Student: What surface does this nanobody cover on its target, a thioesterase/thiol ester dehydrase-isomerase from Pleosporales?

Target: MIPKILSLESVTFEPIKQNPHNARTVFSFEVTQELCNMTGNLHGGAVALIFDMTTSTALMAASSEGFWDTGHVSRTLNCTYLRPAPVGTKVFVENYVVHMGKRLAQTTGVMRLGSPEGKVCYTCEHGKAAVGSASL

Starting nanobody: QVQLQESGGGLVQAGGSLRLSCAASGTTFSTKYDGWYRQAPGKQREWVAGIFNGRLTLYADFVKGRFTISRDNAKNTVFLQMNSLKPEDTAVYYCNRVGRGGSIDGSPWGKGTQVTVSS

The predicted pose of the binder on its target:
């Protein structure tokens, strides 16, 4: 459901000395009635689900063979709700890797109204842990 | 400069299948993202499917399970298997690939491969 509403706008992967895992993705989606609360604005739960997925794509863009390639789980997902996103609004979701160690990673997400340059409506800090290929 | 070459398009009846390929000309490189896009006459180019680092796949809503993106790392080639094709899938299909030190904004689009689905 949530993955199916997203459109991928851009992907970059530009390792630098300060962040060898410098990956960024940008998605867009339209706020549909199905995603809204009773007041006609994007539901806070939908924001969290979208960020959970979109920030993970930046992490996956930075992964490689033997490094975050077998799976990962969320340890924290901290969303800040700054501005409502009404039904019919096109929202842009920027995601990037802040830190990516052997077992723990931190990503950031930012949602903007109307355009990639629009007002920030929501932010997210998403902490993840790498899961090995060992059996359950 | 690396050039991307799409192939595998053609004319097919509704309900049929096609497999699109995208290969890098003249060199082999490791990609972090591979994507398929399409553009019908008079419409904007739209995202169809993407695969991150050969593992995480994502699809646009209109795909509805009919298409599968995959990557052959040995051949450095990305594929789009298209099943249950509909006339509305008629478009020119383009690939886009992002590697180390790259981004989509600087990548030229090739000529693409035409997919035509007749009723």
């Amino acid at each position: 459901m949530i993955p199916k509403i997203l459109s991928l706008e851009s992907v970059t992967f530009e390792p630098i000395k300060q962040n060898p895992h410098n990956a960024r993705t940008v998605f867009s989606f339209e706020v549909t009635q199905e995603l809204c609360n009773m007041t006609g604005n994007l539901h806070g739960g939908a924001v969290a689900l979208i960020f959970d997925m979109t920030t993970s794509t930046a992490l996956m863009a930075a992964s490689s063979e033997g490094f975050w390639d077998t799976g990962h789980v969320s340890r924290t997902l901290n969303c800040t709700y700054l501005r409502p996103a009404p039904v019919g609004t096109k929202v842009f979701v920027e995601n990037y890797v802040v830190h990516m160690g052997k077992r723990l990673a931190q990503t950031t997400g930012v949602m903007r109204l109307g355009s990639p340059e629009g007002k920030v409506c929501y932010t997210c800090e998403h902490g993840k842990a790498a899961v090995g290929s060992a059996s359950l | 400069q690396v050039q991307l070459q799409e192939s595998g398009g053609g004319l097919v009846q509704a309900g049929g299948s096609l497999r699109l390929s995208c290969a890098a000309s003249g060199t082999t490189f490791s990609t972090k993202y591979d994507g398929w896009y399409r553009q019908a006459p008079g419409k904007q180019r739209e995202w169809v499917a993407g695969i991150f680092n050969g593992r995480l796949t994502l699809y646009a809503d209109f795909v509805k399970g009919r298409f599968t993106i995959s990557r052959d790392n040995a051949k450095n080639t990305v594929f789009l298997q298209m099943n249950s094709l509909k006339p509305e899938d008629t478009a020119v299909y383009y690939c886009n690939r992002v590697g180390r030190g790259g981004s989509i904004d600087g990548s030229p689009w090739g000529k693409g491969t035409q997919v035509t689905v007749s009723s």

Tutor: It covers a largely hydrophobic patch where the target's strand from Ser7 to Glu14 and the strand residues Thr25 and Phe27 meet a helix bearing Thr57, Met60 and Ala61. A loop with Ser63 and Asp69 borders it. Every structure and binding effect here comes from computer prediction, not measurement. Numbering runs sequentially along each chain, without an antibody scheme.

Student: In the binder's CDR2, Phe52 touches the target's Leu8, Val11, Thr25, Thr57 and Ala61. What does phenylalanine 52 to leucine do?

Tutor: Predicted binding is about the same, so the starting design remains the incumbent, our best so far. Leu52 keeps only Val11 and Thr57, while the binder's Asn53 gains a hydrogen bond to the target's Met60 backbone. Leucine may be bulky and hydrophobic enough to substitute.

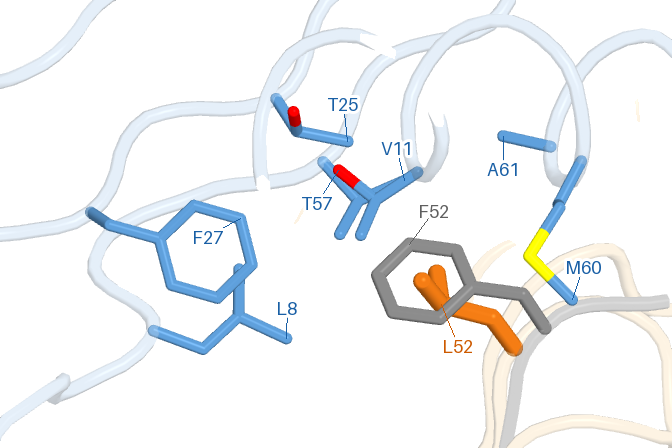
Phenylalanine 52 to leucine near the target's Val11 and Thr57, with the old side chain gray, the new one orange and target residues blue. In every panel, a dashed line is a polar contact in that particular model; only those that persist from model to model count as bonds in the text.

Student: How about tyrosine 33 to lysine with glycine 102 to glutamate? Tyr33, in CDR1, rests against the target's Leu8 and Val11, and Gly102, in CDR3, hydrogen-bonds backbone to backbone with its Phe13.

Tutor: That variant is predicted to bind much more weakly, with no reliable docked position. A charge against hydrophobic residues could be costly, as could losing glycine's flexibility.

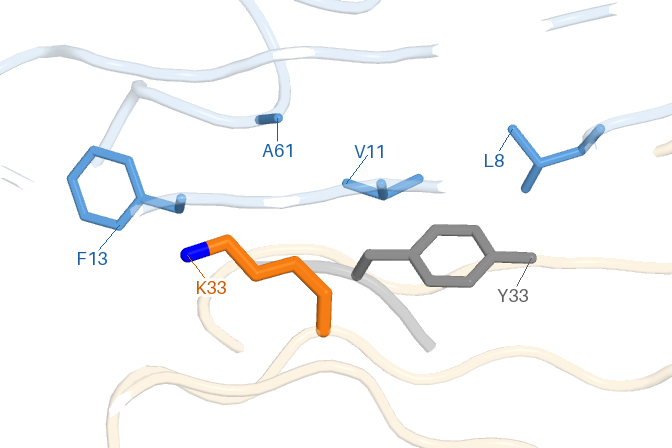
Tyrosine 33 to lysine, with the target's Leu8, Val11 and Phe13.

Student: Leu56 in CDR2 leans on the target's Met60. What about leucine 56 to serine?

Tutor: Predicted binding is essentially unchanged, and the incumbent stays. Ser56 still touches Met60, and the binder's Asn53 again bonds to that residue's backbone. A large hydrophobic side chain seems unnecessary here.

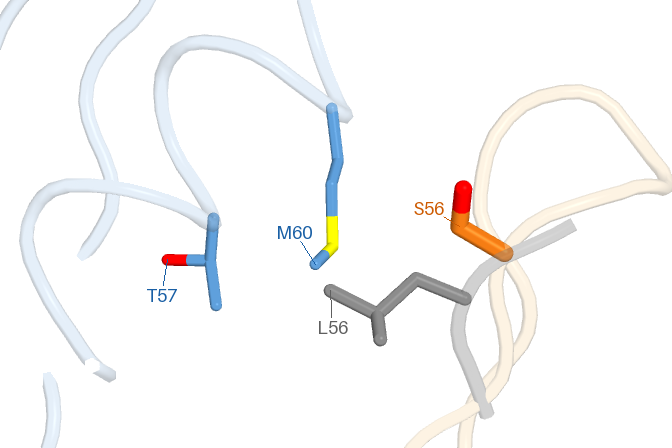
Leucine 56 to serine beside the target's Thr57 and Met60.

Student: Suppose we combine tyrosine 59 to glycine with glycine 102 to tyrosine. Tyr59 only grazes the target's Pro3, while Gly102 has that backbone bond to Phe13.

Tutor: Together they are predicted to diminish binding. Gly59 has no consistent contact, and Tyr102 merely brushes Val11, Thr12 and Phe13, without the bond. The binder's Phe52 also loses Leu8 and Thr25. The new ring may disturb the backbone pairing, though removing Tyr59 could matter too.

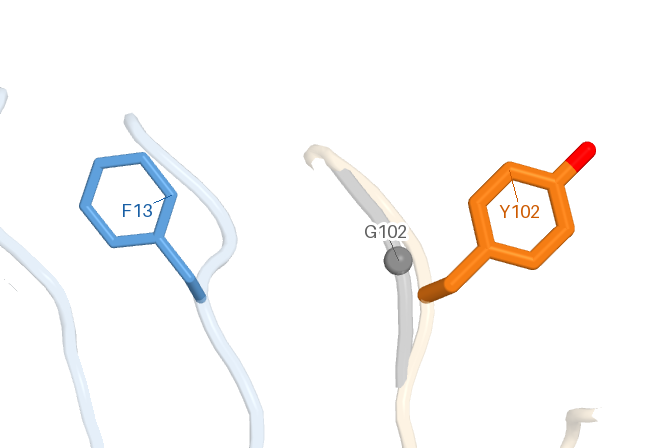
Glycine 102 to tyrosine near the target's Phe13.

Student: And tyrosine 33 to tryptophan with leucine 56 to isoleucine, changing the contacts with the target's Leu8, Val11 and Met60?

Tutor: The pair is predicted to diminish binding sharply, and the binder's placement becomes uncertain. Since position 56 accepts serine, I suspect the larger ring at 33 fits poorly, but isoleucine isn't tested alone.

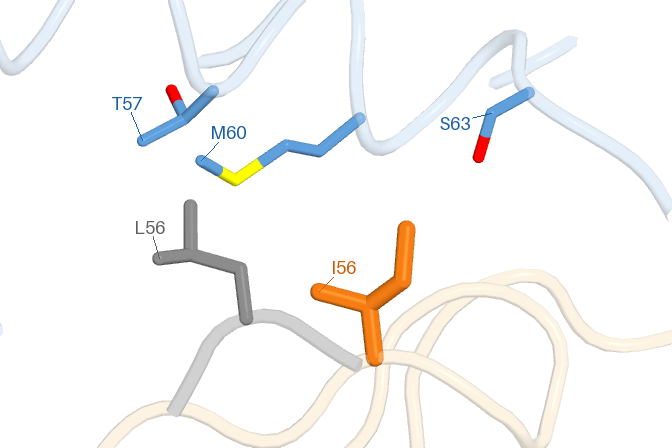
Leucine 56 to isoleucine, with the target's Thr57, Met60 and Ser63.

Student: At those same contacts, what follows from tyrosine 33 to asparagine and leucine 56 to alanine?

Tutor: This variant is also predicted to bind far more weakly, and no dependable arrangement emerges. Small, polar asparagine probably cannot cover the target's Leu8 and Val11 as tyrosine does, although alanine may share the cost.

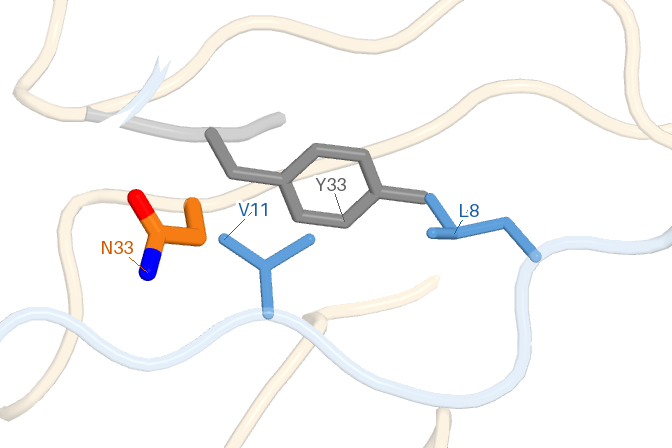
Tyrosine 33 to asparagine by the target's Leu8 and Val11.

Student: Consider leucine 58 to aspartate with isoleucine 104 to proline. Leu58 in CDR2 meets the target's Phe27. Ile104 in CDR3 touches Ser10 and Val11 and makes a backbone hydrogen bond with Val11.

Tutor: The variant is predicted to bind much more weakly, without settling into a trustworthy position. Aspartate brings charge to an aromatic contact, and proline has no backbone amide hydrogen to donate. Either could be responsible.

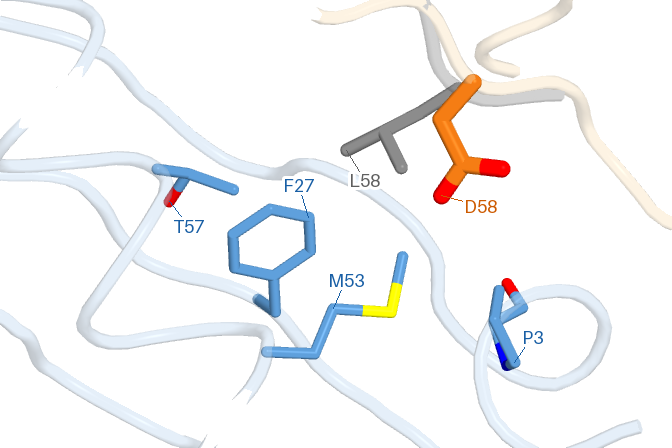
Leucine 58 to aspartate, laid onto the earlier design's pose, near the target's Phe27, Met53 and Thr57.

Student: Back at the ring spanning the target's strands and helix, what does phenylalanine 52 to valine do?

Tutor: It is predicted to diminish binding. Val52 touches only Met60 and Ala61 on the helix. Unlike leucine, it no longer reaches Val11 or Thr57, so it is probably too short to bridge the patch.

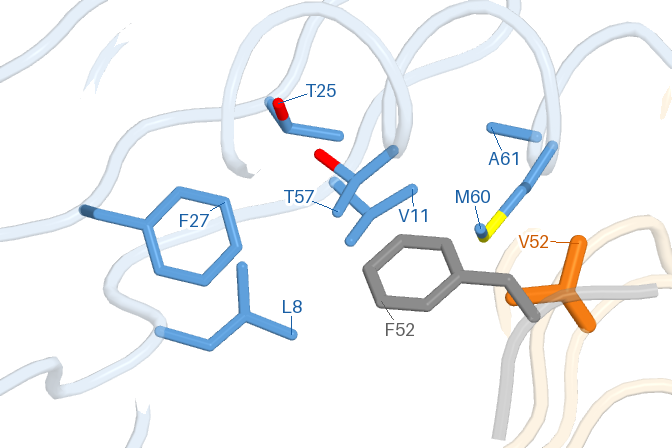
Phenylalanine 52 to valine amid the target's Val11, Thr57, Met60 and Ala61.

Student: The binder's Tyr33 and Phe52 both touch the target's Leu8 and Val11. What about tyrosine 33 to leucine plus phenylalanine 52 to serine?

Tutor: That combination is predicted to diminish binding greatly, leaving the docking unresolved. Removing both rings probably leaves much of the hydrophobic patch uncovered.

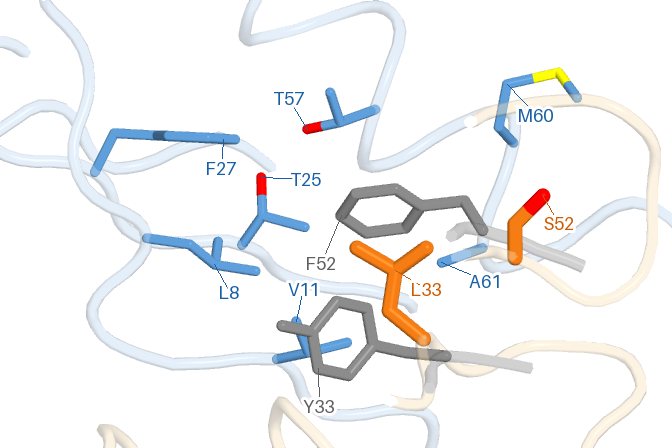
Phenylalanine 52 to serine and tyrosine 33 to leucine, laid onto the earlier design's pose, with the target's Leu8, Val11 and Thr57.

Student: Lys32 in CDR1 lies against the target's Phe13 and Ala61 and hydrogen-bonds to its Ser63 backbone. How does lysine 32 to arginine fare?

Tutor: It is predicted to bind more tightly and becomes the incumbent. Arg32 keeps those contacts and adds a bond to the Ala62 backbone. Its guanidinium group, with several donors, plausibly suits the free carbonyls at the helix end. Elsewhere, the binder's Asn53 bonds to the Met60 backbone, while its Asp61 loses a backbone bond with Lys4 and its Arg100 loses Phe13.

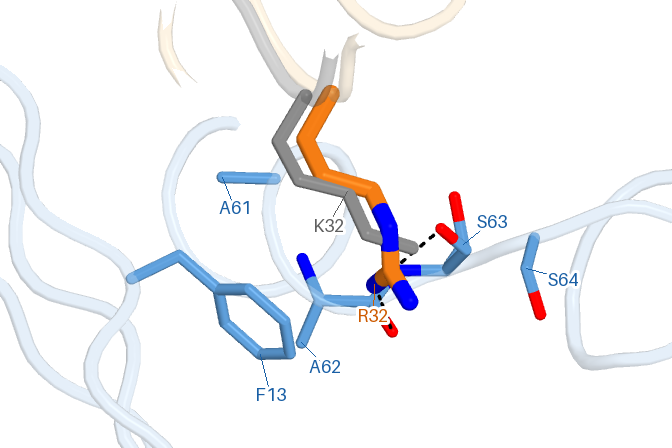
Lysine 32 to arginine beside the target's Phe13, Ala61, Ala62 and Ser63.

Student: With Arg32 carried forward, what does tyrosine 33 to methionine do at the contact with the target's Leu8 and Val11?

Tutor: By itself, it is predicted to diminish binding severely, and no convincing complex forms. Hydrophobicity alone is evidently insufficient. Given the other variants here, tyrosine's particular shape, and perhaps its hydroxyl, seems to matter.

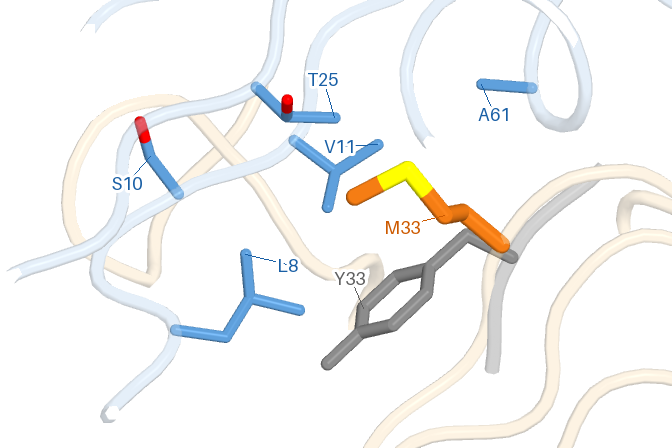
Tyrosine 33 to methionine, laid onto the earlier design's pose, near the target's Leu8, Ser10 and Val11.

Student: What about leucine 58 to threonine with aspartate 105 to leucine? Leu58 touches the target's Phe27, while Asp105 just skims Ser10 and Thr12.

Tutor: This variant is predicted to bind far more weakly, with no well-defined placement. Both replacements of Leu58 are more polar, suggesting that Phe27 prefers a hydrophobic partner, but each comes with a second mutation.

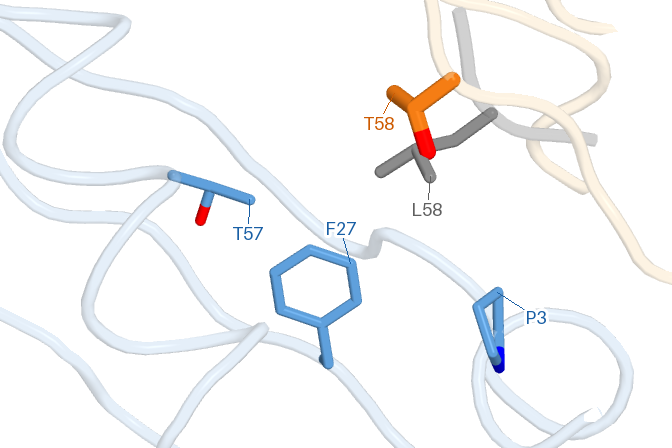
Leucine 58 to threonine, with the target's Pro3, Phe27 and Thr57.

Student: In the incumbent, Phe52 touches the target's Met60 as well as its original partners. What happens with phenylalanine 52 to tyrosine?

Tutor: The mutation is predicted to diminish binding. Tyr52 contacts only Phe27 and Thr57, and the binder's Arg32 and Asn53 lose their bonds to the Ala62 and Met60 backbones. Its Leu56 and Leu58 pick up Thr57 and Met53, respectively, apparently without compensating. The hydroxyl may fit poorly in this nonpolar space, displacing the ring.

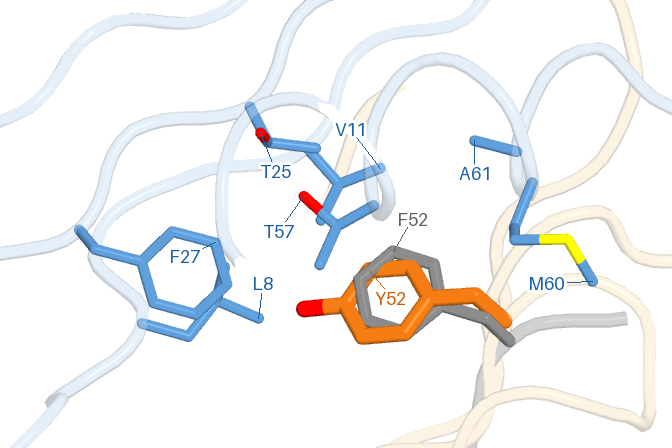
Phenylalanine 52 to tyrosine among the target's Leu8, Val11, Phe27 and Thr57.

Student: And phenylalanine 52 to glycine, at that same junction of strands and helix?

Tutor: The variant is predicted to bind much more weakly, and its position cannot be pinned down. Having no side chain likely leaves a cavity in the middle of the interface.

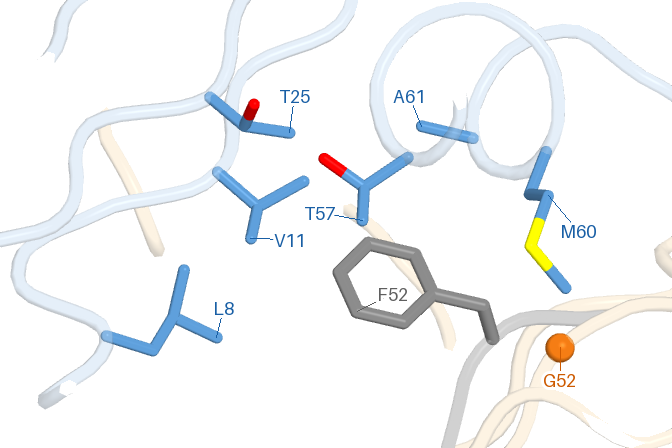
Phenylalanine 52 to glycine, with the target's Leu8, Val11, Thr57 and Met60.

Student: In the incumbent's CDR3, Gly99 lightly touches the target's Phe13, and Gly101 grazes Phe13 and Pro15. What of glycine 99 to tyrosine with glycine 101 to phenylalanine?

Tutor: They are predicted to diminish binding substantially. Phe101 meets Pro15, but Tyr99 finds no lasting partner. Although the binder's Ile104 regains its backbone bond with Val11, its Arg32 loses Ala61 and its Phe52 loses Thr25. The rings may restrict a loop shape that glycine permits.

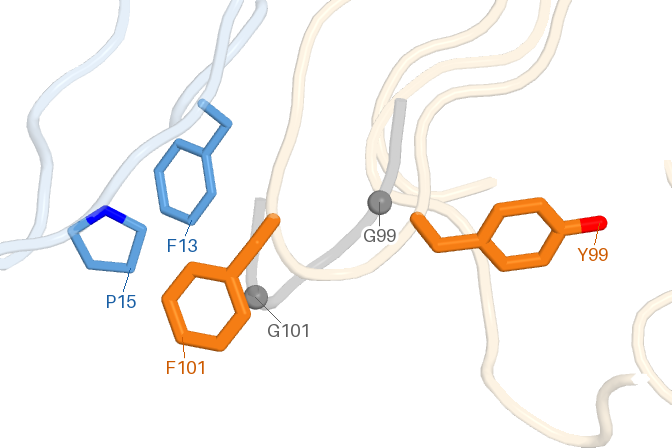
Glycine 101 to phenylalanine and glycine 99 to tyrosine near the target's Phe13 and Pro15.

Student: How about asparagine 53 to leucine with isoleucine 104 to threonine? In the incumbent, Asn53 hydrogen-bonds to the target's Met60 backbone and to both backbone and side chain of Ser63, while Ile104 has no persistent contact.

Tutor: The pair is predicted to boost binding, giving a new incumbent. Leu53 trades those bonds for packing against Ser63 and Asp69. Thr104 touches Val11 and bonds to its backbone through both main chain and side chain. The binder's Arg100 regains Phe13, though its Arg32 loses the Ala62 bond and its Phe52 loses Ala61. Threonine's hydroxyl may secure the strand pairing, but neither mutation can be credited separately.

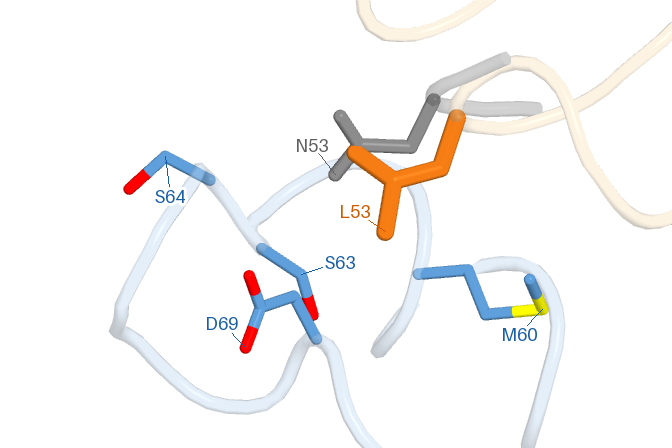
Asparagine 53 to leucine beside the target's Met60, Ser63 and Asp69.

Student: From there, what about glycine 99 to serine with serine 103 to glutamate? Gly99 brushes the target's Phe13, and Ser103 touches and hydrogen-bonds to its Thr12.

Tutor: That variant is predicted to bind far more weakly. The binder shifts, and Glu103 holds no stable contact, while Ser99 still brushes Phe13. The binder's Arg100 loses Phe13 and Pro15, and its Gly101 loses a backbone bond with Phe13. Glutamate may be too long for serine's role, or the loop may need Gly99.

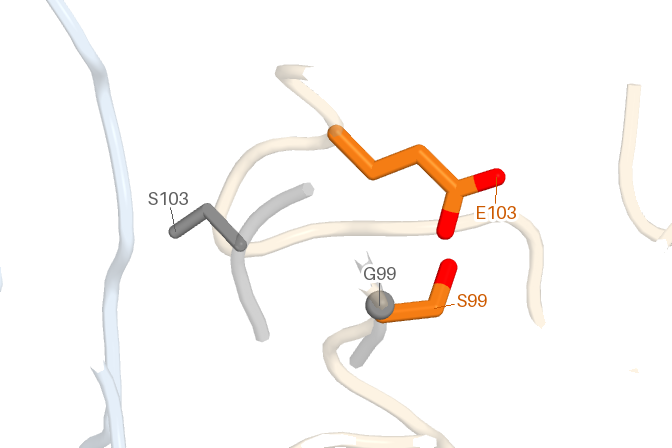
Serine 103 to glutamate and glycine 99 to serine, with the old binder laid onto the new pose and no target residue close enough to draw.

Student: Which design is best overall?

Tutor: The one carrying lysine 32 to arginine, asparagine 53 to leucine and isoleucine 104 to threonine. It is predicted to bind much more tightly than the start, though confidence in its interface is moderate.

Final nanobody: QVQLQESGGGLVQAGGSLRLSCAASGTTFSTRYDGWYRQAPGKQREWVAGIFLGRLTLYADFVKGRFTISRDNAKNTVFLQMNSLKPEDTAVYYCNRVGRGGSTDGSPWGKGTQVTVSS

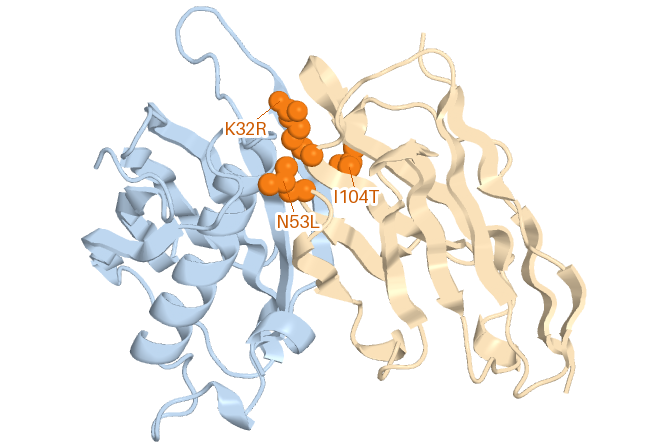
The whole final complex, with the target pale blue, the binder pale orange and side chains that differ from the start as orange spheres.

Student: So what does this target want from a binder?

Tutor: The predictions favor a well-fitted hydrophobic center. That means tyrosine at binder position 33 over the target's Leu8 and Val11, and phenylalanine, or possibly leucine, at 52 bridging strands and helix. The binder's Trp47 covers Ser7 and Leu8, though it is never varied, and Leu58 seems worth keeping against Phe27.

Along the target's strand from Val11 to Phe13, they favor backbone pairing with a glycine-rich CDR3, with small hydroxyl side chains at 103 and 104. Near the helix end, they favor arginine at 32, and leucine at 53 at least when paired with Thr104. Position 56 accepts serine as well as leucine.

They disfavor replacing Tyr33, and putting valine, glycine or tyrosine at 52. On the less certain evidence of paired mutations, they also disfavor polar residues at 58, bulk in place of the CDR3 glycines, glutamate at 103 and proline at 104.